Mutating a minibinder against a VRR-NUC domain-containing protein

The target is a VRR-NUC domain-containing protein from Pirellulaceae.

Target sequence, possibly a single domain of the protein: MFRFNVSVHARPRSMQLGPIVAIRGLRLQTLSVSPAALGEPMGASFEVAQSHLNELPRMFFEPDGSFVWVGEVGDLKPWQVDGVVYDRNASLHVVEMKGSCSETAFDTLLSAFGWPGTDLIFQLTDEGVFIDEGEFRRFAVVR

Starting binder sequence: GIIEALNGLVDELRGVLKAKKAELSAMPGVSEESKENMKRARQALSETKLIVWDMEEMPPGEWAGKLERIRELTEEFYELIAAN

Modelled complex:
Amino acid sequence: MFRFNVSVHARPRSMQLGPIVAIRGLRLQTLSVSPAALGEPMGASFEVAQSHLNELPRMFFEPDGSFVWVGEVGDLKPWQVDGVVYDRNASLHVVEMKGSCSETAFDTLLSAFGWPGTDLIFQLTDEGVFIDEGEFRRFAVVR
Amino acid sequence: GIIEALNGLVDELRGVLKAKKAELSAMPGVSEESKENMKRARQALSETKLIVWDMEEMPPGEWAGKLERIRELTEEFYELIAAN
Repeated sequence: MFRFNVSVHARPRSMQLGPIVAIRGLRLQTLSVSPAALGEPMGASFEVAQSHLNELPRMFFEPDGSFVWVGEVGDLKPWQVDGVVYDRNASLHVVEMKGSCSETAFDTLLSAFGWPGTDLIFQLTDEGVFIDEGEFRRFAVVR
Repeated sequence: GIIEALNGLVDELRGVLKAKKAELSAMPGVSEESKENMKRARQALSETKLIVWDMEEMPPGEWAGKLERIRELTEEFYELIAAN
């Protein structure tokens, strides 16, 4: 089970390692990312992402790019992901996501945004740091 | 503060867009022009939020151009909504 509050971005063409930070008992290798470097497209259009997400059961995708994906009724651990996709220049620019889901469901969401064809990085909204996918998956695990 | 107020504006625009889409969906036959206006309104909303994010990484003394752009996008958004 993953739990998260993040913004998802395409990996910049150039970036440096940031400081290692301690968050919730984990030491995370951060990324030093300038705002000017965050302009890379995510490898999907708004319409492609919308089409992919709308095929999912219990996915509620709204015209403004917001979505809610809800776990099946009767699941032992109820789950929900709230998100918003934003585009610029005919491509997804950033996706906000908050909630919880299985790792498989998380991979399904990322695939709508151009993953794994596009490398992604994650900004932890509450902590304000950027981390790569590997560090994010370590951080997001909830027992 | 100003960032909080701008995020409030973004939330307002989302509500307006959602309400207009619901109105159009209840109508028989939506023109291609109306579909295009709604797409452009969503793009203006998206760009507004992205500018607010840019401003969070800037000193407040450098916000003036961003605020002017947000004003322009908001005006465009409402013009596109009203055209339907």

All structures and effects described here are predictions from modelling, and none has been checked by experiment.

1. The mutation L17F, in the binder's first helix, leaves predicted affinity about the same as that of the starting sequence, which remains the working design. Leu17 rests against Asp64 in a target loop, and the larger phenylalanine touches both Asp64 and its neighbour Pro63. There appears to be room for a ring here, but covering more of the loop brings no clear benefit.

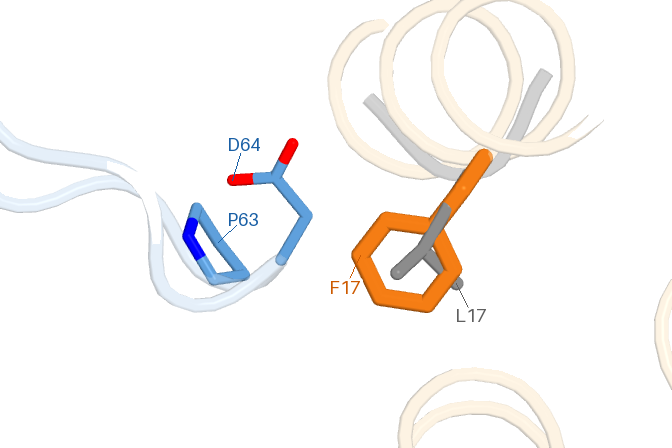
L17F beside target Pro63 and Asp64, with the old side chain in gray, the new one in orange and the target's residues in blue. In every panel, a dashed line is a polar contact in that particular model; the text counts only contacts that most of the models share.

2. With R42F, in the second helix, predicted affinity is far lower than for the working design. Binder Arg42 lies against target Phe46 and Asp64 and forms a salt bridge with target Asp87. Phenylalanine offers a surface for packing but no charge, which probably suits this acidic patch poorly. The mutant cannot be placed reliably on the target, so its own contacts are unknown.

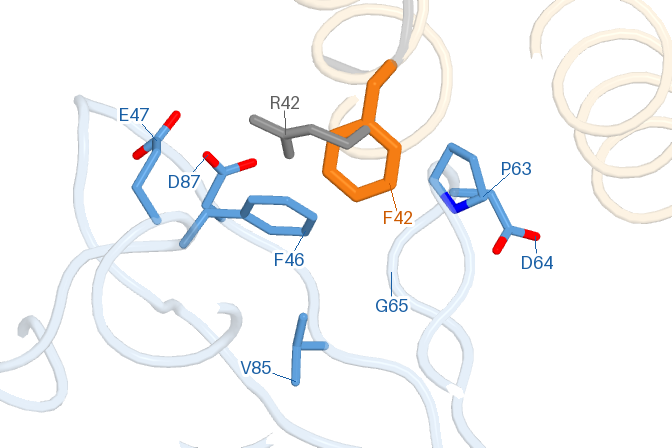
R42F laid onto the earlier design's pose, among target residues including Phe46, Asp64 and Asp87.

3. The K21R mutant performs on a par with the working design in silico and is not kept. Both long, positive side chains reach from the first helix to target Pro63. Elsewhere, binder Ser46 gains a hydrogen bond to target Asp87 and binder Glu47 settles against target Arg88, without appreciable effect.

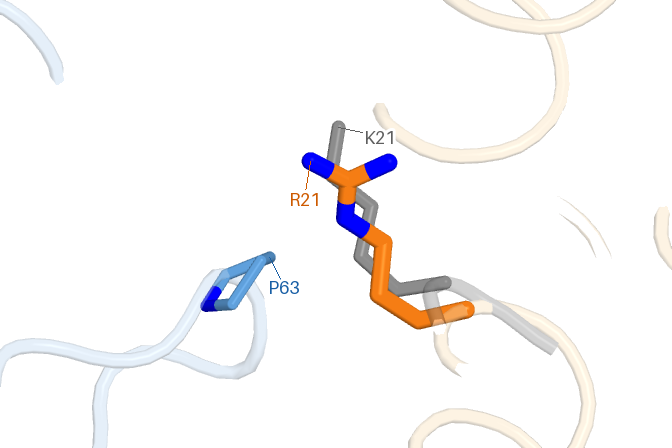
K21R next to target Pro63.

4. R42K underperforms the working design in silico, and no dependable bound structure emerges for it. Lysine preserves the positive charge with which binder Arg42 pairs with target Asp87, which may be why it costs less than phenylalanine. Charge alone seems insufficient, however: arginine's longer reach and flat, hydrogen-bonding guanidinium group probably matter too. Arg42 stays.

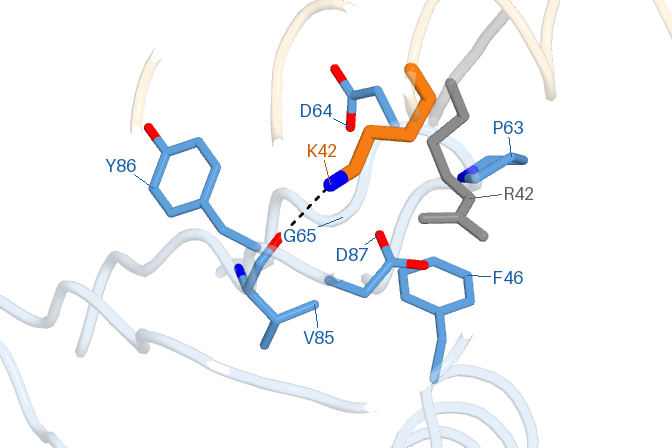
R42K with nearby target residues, including Phe46, Asp64, Tyr86 and Asp87.

5. Predicted affinity is essentially unchanged by I51L, in the second helix. Isoleucine and leucine each only graze target Arg88. Exchanging similar hydrophobic residues at the margin of the interface presumably alters little that the target can sense, and the working design keeps Ile51.

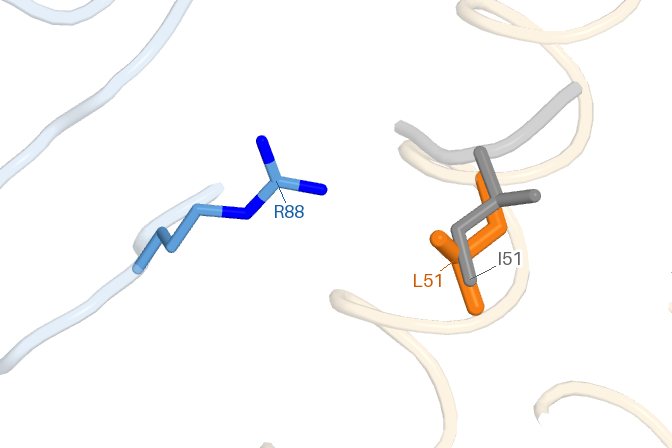
I51L near target Arg88.

6. L50D, at the neighbouring position, lowers predicted affinity and is set aside. Binder Leu50 nestles among target Tyr86, Arg88 and His93, whose rings and aliphatic stretches make good partners for a nonpolar side chain. Aspartate is shorter and its charge is costly to bury, a likely cause of the loss, although the mutant's binding geometry is too uncertain to confirm it.

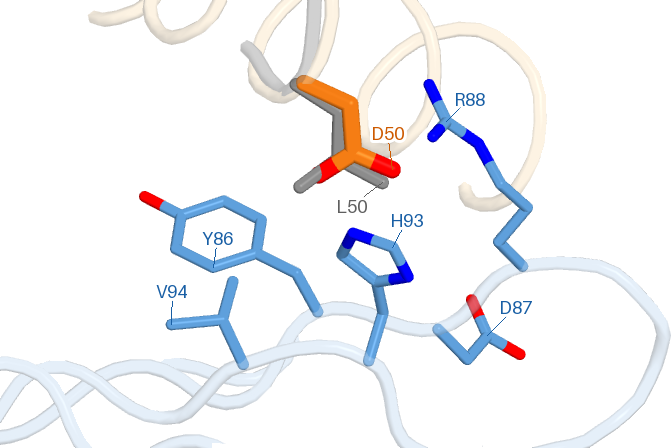
L50D superimposed on the earlier design's pose, with target Tyr86, Asp87, Arg88, His93 and Val94.

7. The S46I mutant underperforms by a wide margin in silico, so Ser46 is retained. This small residue on the binder's second helix forms a hydrogen bond to the backbone of target Asp87. Isoleucine removes the hydroxyl and adds branched bulk where the chains come close. Either could be responsible, and modelling yields no trustworthy complex that would tell them apart.

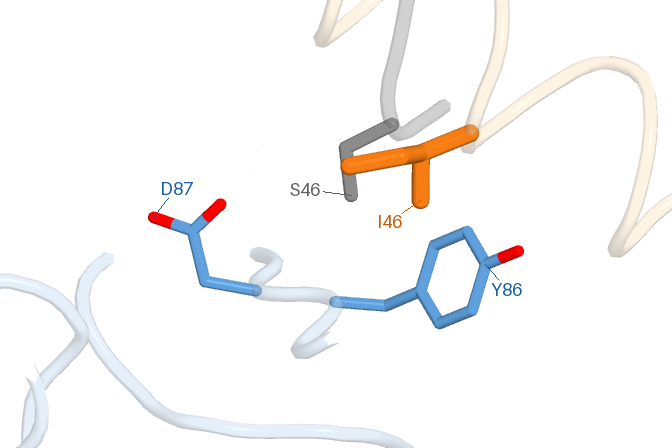
S46I beside target Tyr86 and Asp87.

8. E33A makes no appreciable difference to predicted affinity. The position lies early in the binder's second helix, where neither glutamate nor alanine keeps up any contact with the target, so a neutral result is unsurprising. The mutation is not carried forward.

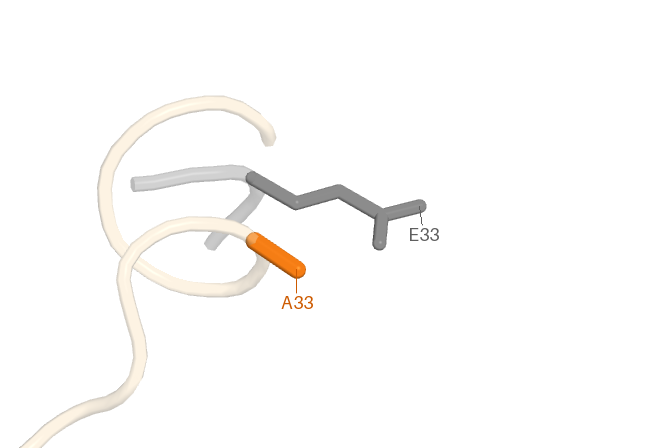
E33A, with no target residue close enough to be drawn.

9. E57D, at the other end of the second helix, roughly matches the working design in silico and is not adopted. Glutamate and aspartate both lean on target Pro35. Shortening the side chain still leaves an acid facing a nonpolar ring that offers its charge no partner.

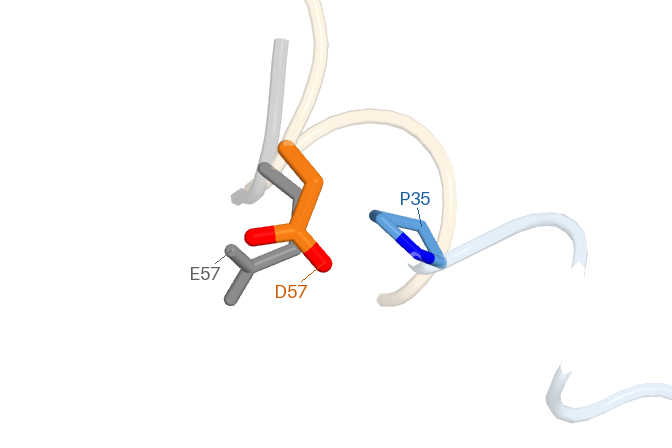
E57D next to target Pro35.

10. With E57L, predicted affinity is higher, and this mutant becomes the working design. Leucine keeps the contact with target Pro35 and adds one with target Leu38. Since swapping one acid for another does little, the gain plausibly comes from matching a hydrophobic patch with a hydrophobic side chain. Changes nearby may also contribute: binder Lys49 gains a salt bridge with target Glu96, and binder Leu50 now reaches target Val94.

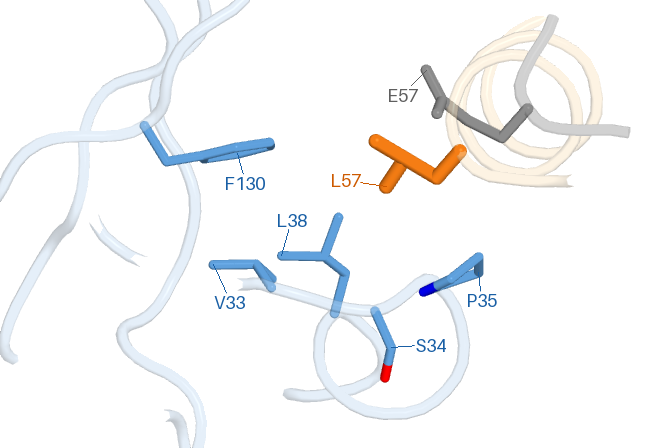
E57L with target Val33, Ser34, Pro35, Leu38 and Phe130.

11. L17F, now made in the presence of Leu57, again leaves predicted affinity about level. As before, the ring adds target Pro63 to the existing contact with Asp64. Binder Arg14 gains a salt bridge with target Asp64 but loses touch with target Val84, while binder Trp53 gains a hydrogen bond to target Gln123. These rearrangements bring no net advantage, and Leu17 stays.

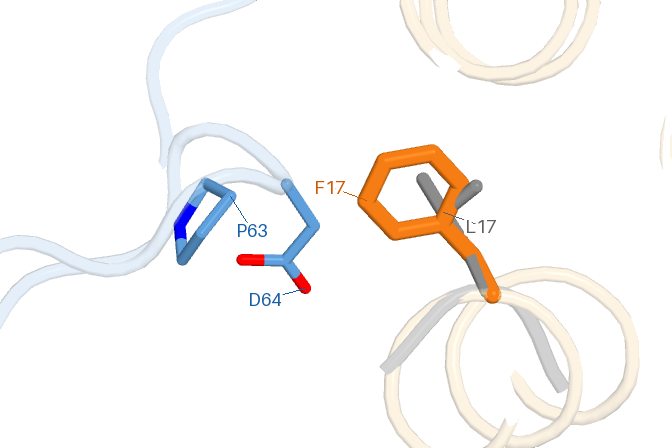
L17F in the Leu57 design, beside target Pro63 and Asp64.

12. K21S outperforms the working design by a large margin in silico and is carried forward with E57L. Where lysine presses on target Pro63, serine scarcely brushes it. The new contacts arise elsewhere on the first helix: binder Arg14 and Lys18 both gain salt bridges with target Asp64, and Lys18 gains a hydrogen bond to target Ser66. One interpretation is that a long, positive residue at position 21, whether lysine or arginine, hinders its neighbours from engaging this acidic region.

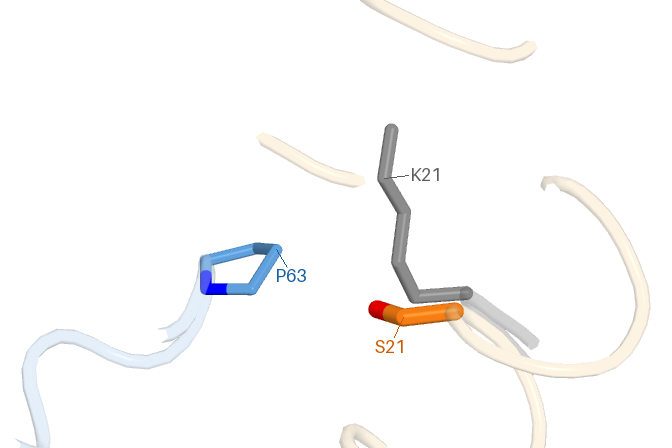
K21S next to target Pro63.

13. Made in the design carrying Ser21 and Leu57, L50D gives a far lower predicted affinity. Binder Leu50 by now contacts target Val94 as well as Tyr86, Arg88 and His93, whereas the aspartate mutant again has no well-defined binding mode. The gains elsewhere apparently do not relieve the need for nonpolar packing here, and Leu50 is kept.

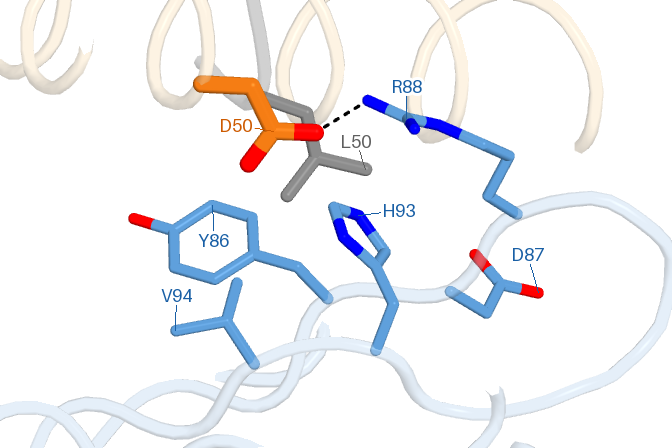
L50D among target Tyr86, Asp87, Arg88, His93 and Val94.

14. The L50H mutant underperforms heavily in silico and is dropped. Histidine still meets target Arg88 and His93 but gives up leucine's contacts with Tyr86 and Val94, and the salt bridge between binder Arg14 and target Asp64 disappears. Taken with the aspartate results, this suggests that the problem goes beyond negative charge: a flat, polar ring also seems a poor substitute for an aliphatic side chain.

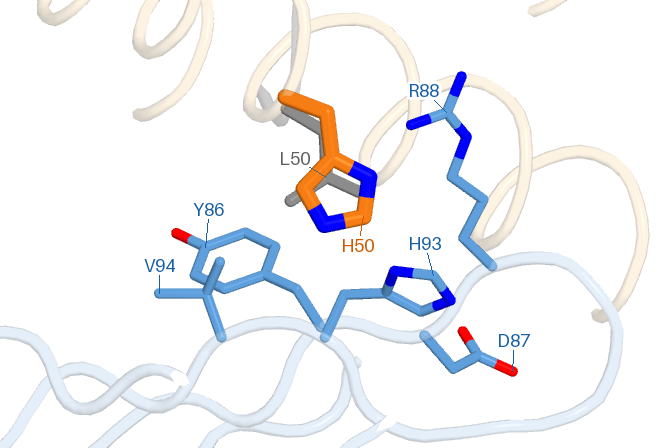
L50H with target Tyr86, Asp87, Arg88, His93 and Val94.

15. Predicted affinity is lower with L57Q, so leucine remains. In this background both side chains sit against target Pro35, and the contacts alone do not explain the difference. The result is nevertheless consistent with a preference for a hydrophobic residue here, since glutamine is uncharged but still polar.

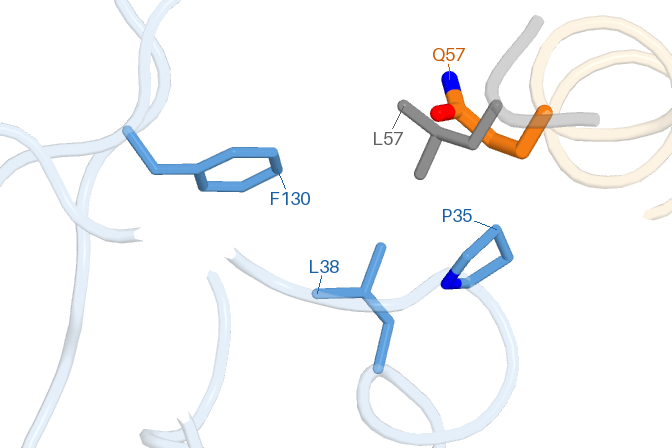
L57Q near target Pro35, Leu38 and Phe130.

16. K18R, in the first helix, underperforms the working design in silico. Binder Lys18 forms salt bridges with target Glu62 and Asp64 and a hydrogen bond with target Ser66. Arginine keeps the interactions with Asp64 and Ser66 but loses Glu62. Lysine's compact charged tip may fit between the acids better than a broad guanidinium group, and it is retained.

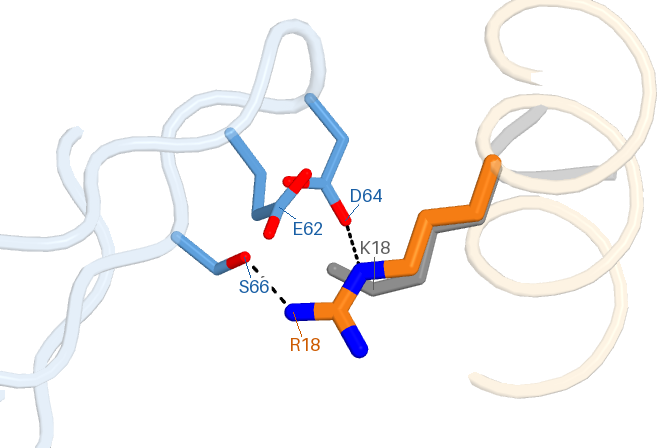
K18R with target Glu62, Asp64 and Ser66.

17. For K49I, in the second helix, predicted affinity is much lower. Isoleucine lies against target Tyr86 as lysine does, but cannot form the salt bridge with target Glu96. Other contacts go too: binder Lys18 with target Ser66, binder Leu50 with target Val94, and binder Trp53 with target Ser7. The charge pair may therefore help seat the whole binder, and Lys49 stays.

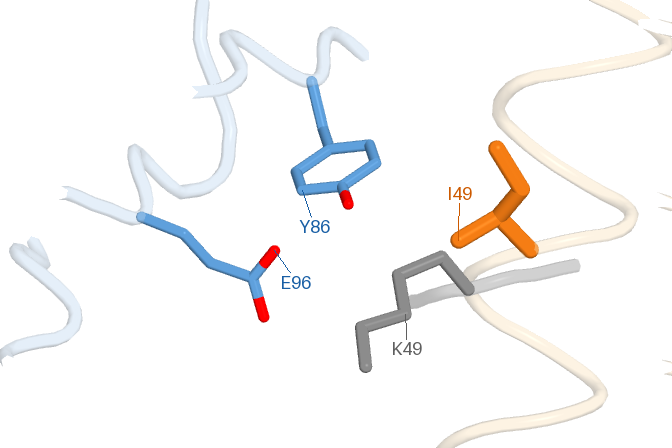
K49I beside target Tyr86 and Glu96.

18. W53I strongly outperforms the working design in silico and is adopted. From the second helix, Trp53 spreads over target Ser7, Tyr86, Val94 and Glu96, while isoleucine touches only Val94. Binder Leu50 also loses its contact with target Tyr86. These losses do not account for the gain. Possibly a compact hydrophobic residue lets the helix lie more comfortably against the target's strands than the bulky indole does.

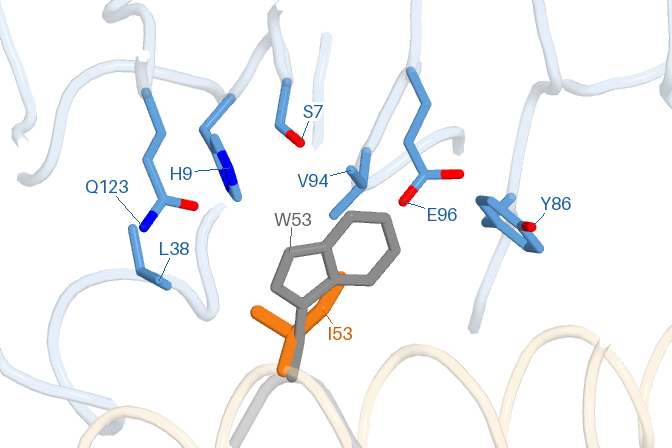
W53I among target residues including Ser7, Tyr86, Val94 and Glu96.

The best design overall combines K21S, W53I and E57L. Its predicted affinity is far higher than that of the starting binder, and its interface is modelled with confidence.

Final binder sequence: GIIEALNGLVDELRGVLKAKSAELSAMPGVSEESKENMKRARQALSETKLIVIDMELMPPGEWAGKLERIRELTEEFYELIAAN

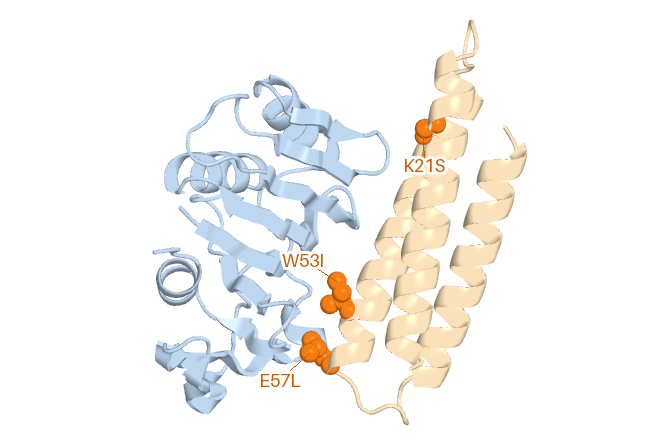
The whole final complex, with the target in pale blue, the binder in pale orange and the side chains that differ from the start as orange spheres.

Against this target, the predictions favor a binder with well-placed positive charges. On the first helix, Lys18 engages target Glu62, Asp64 and Ser66. On the second, Arg42 pairs with target Asp87 and Lys49 with target Glu96. Shape appears to matter along with charge, since lysine is preferred to arginine at position 18 and the reverse holds at 42. The final model also links binder Arg14 to target Tyr86, binder Lys39 to target Glu47 and binder Glu47 to target Arg88, though no mutant tests their importance.

The rest of the second helix does best with a small hydrogen-bonding serine at position 46, next to target Asp87, followed by a stripe of medium-sized aliphatic residues. Leu50 meets target Arg88, His93 and Val94, Ile53 meets target Val94, and Leu57 meets target Pro35 and Leu38. At position 21 on the first helix, serine is favored even though it hardly reaches the target. The substitutions tried at binder positions 17, 33 and 51 make little difference.

The predictions argue against replacing the charges at binder positions 42 and 49 with hydrophobic groups, placing polar or acidic residues at 50 or 57, and using a long basic residue at 21, a bulky branched one at 46 or tryptophan at 53. They favor side chains whose size and chemistry match the patch they face, even when a larger residue would touch more of the target.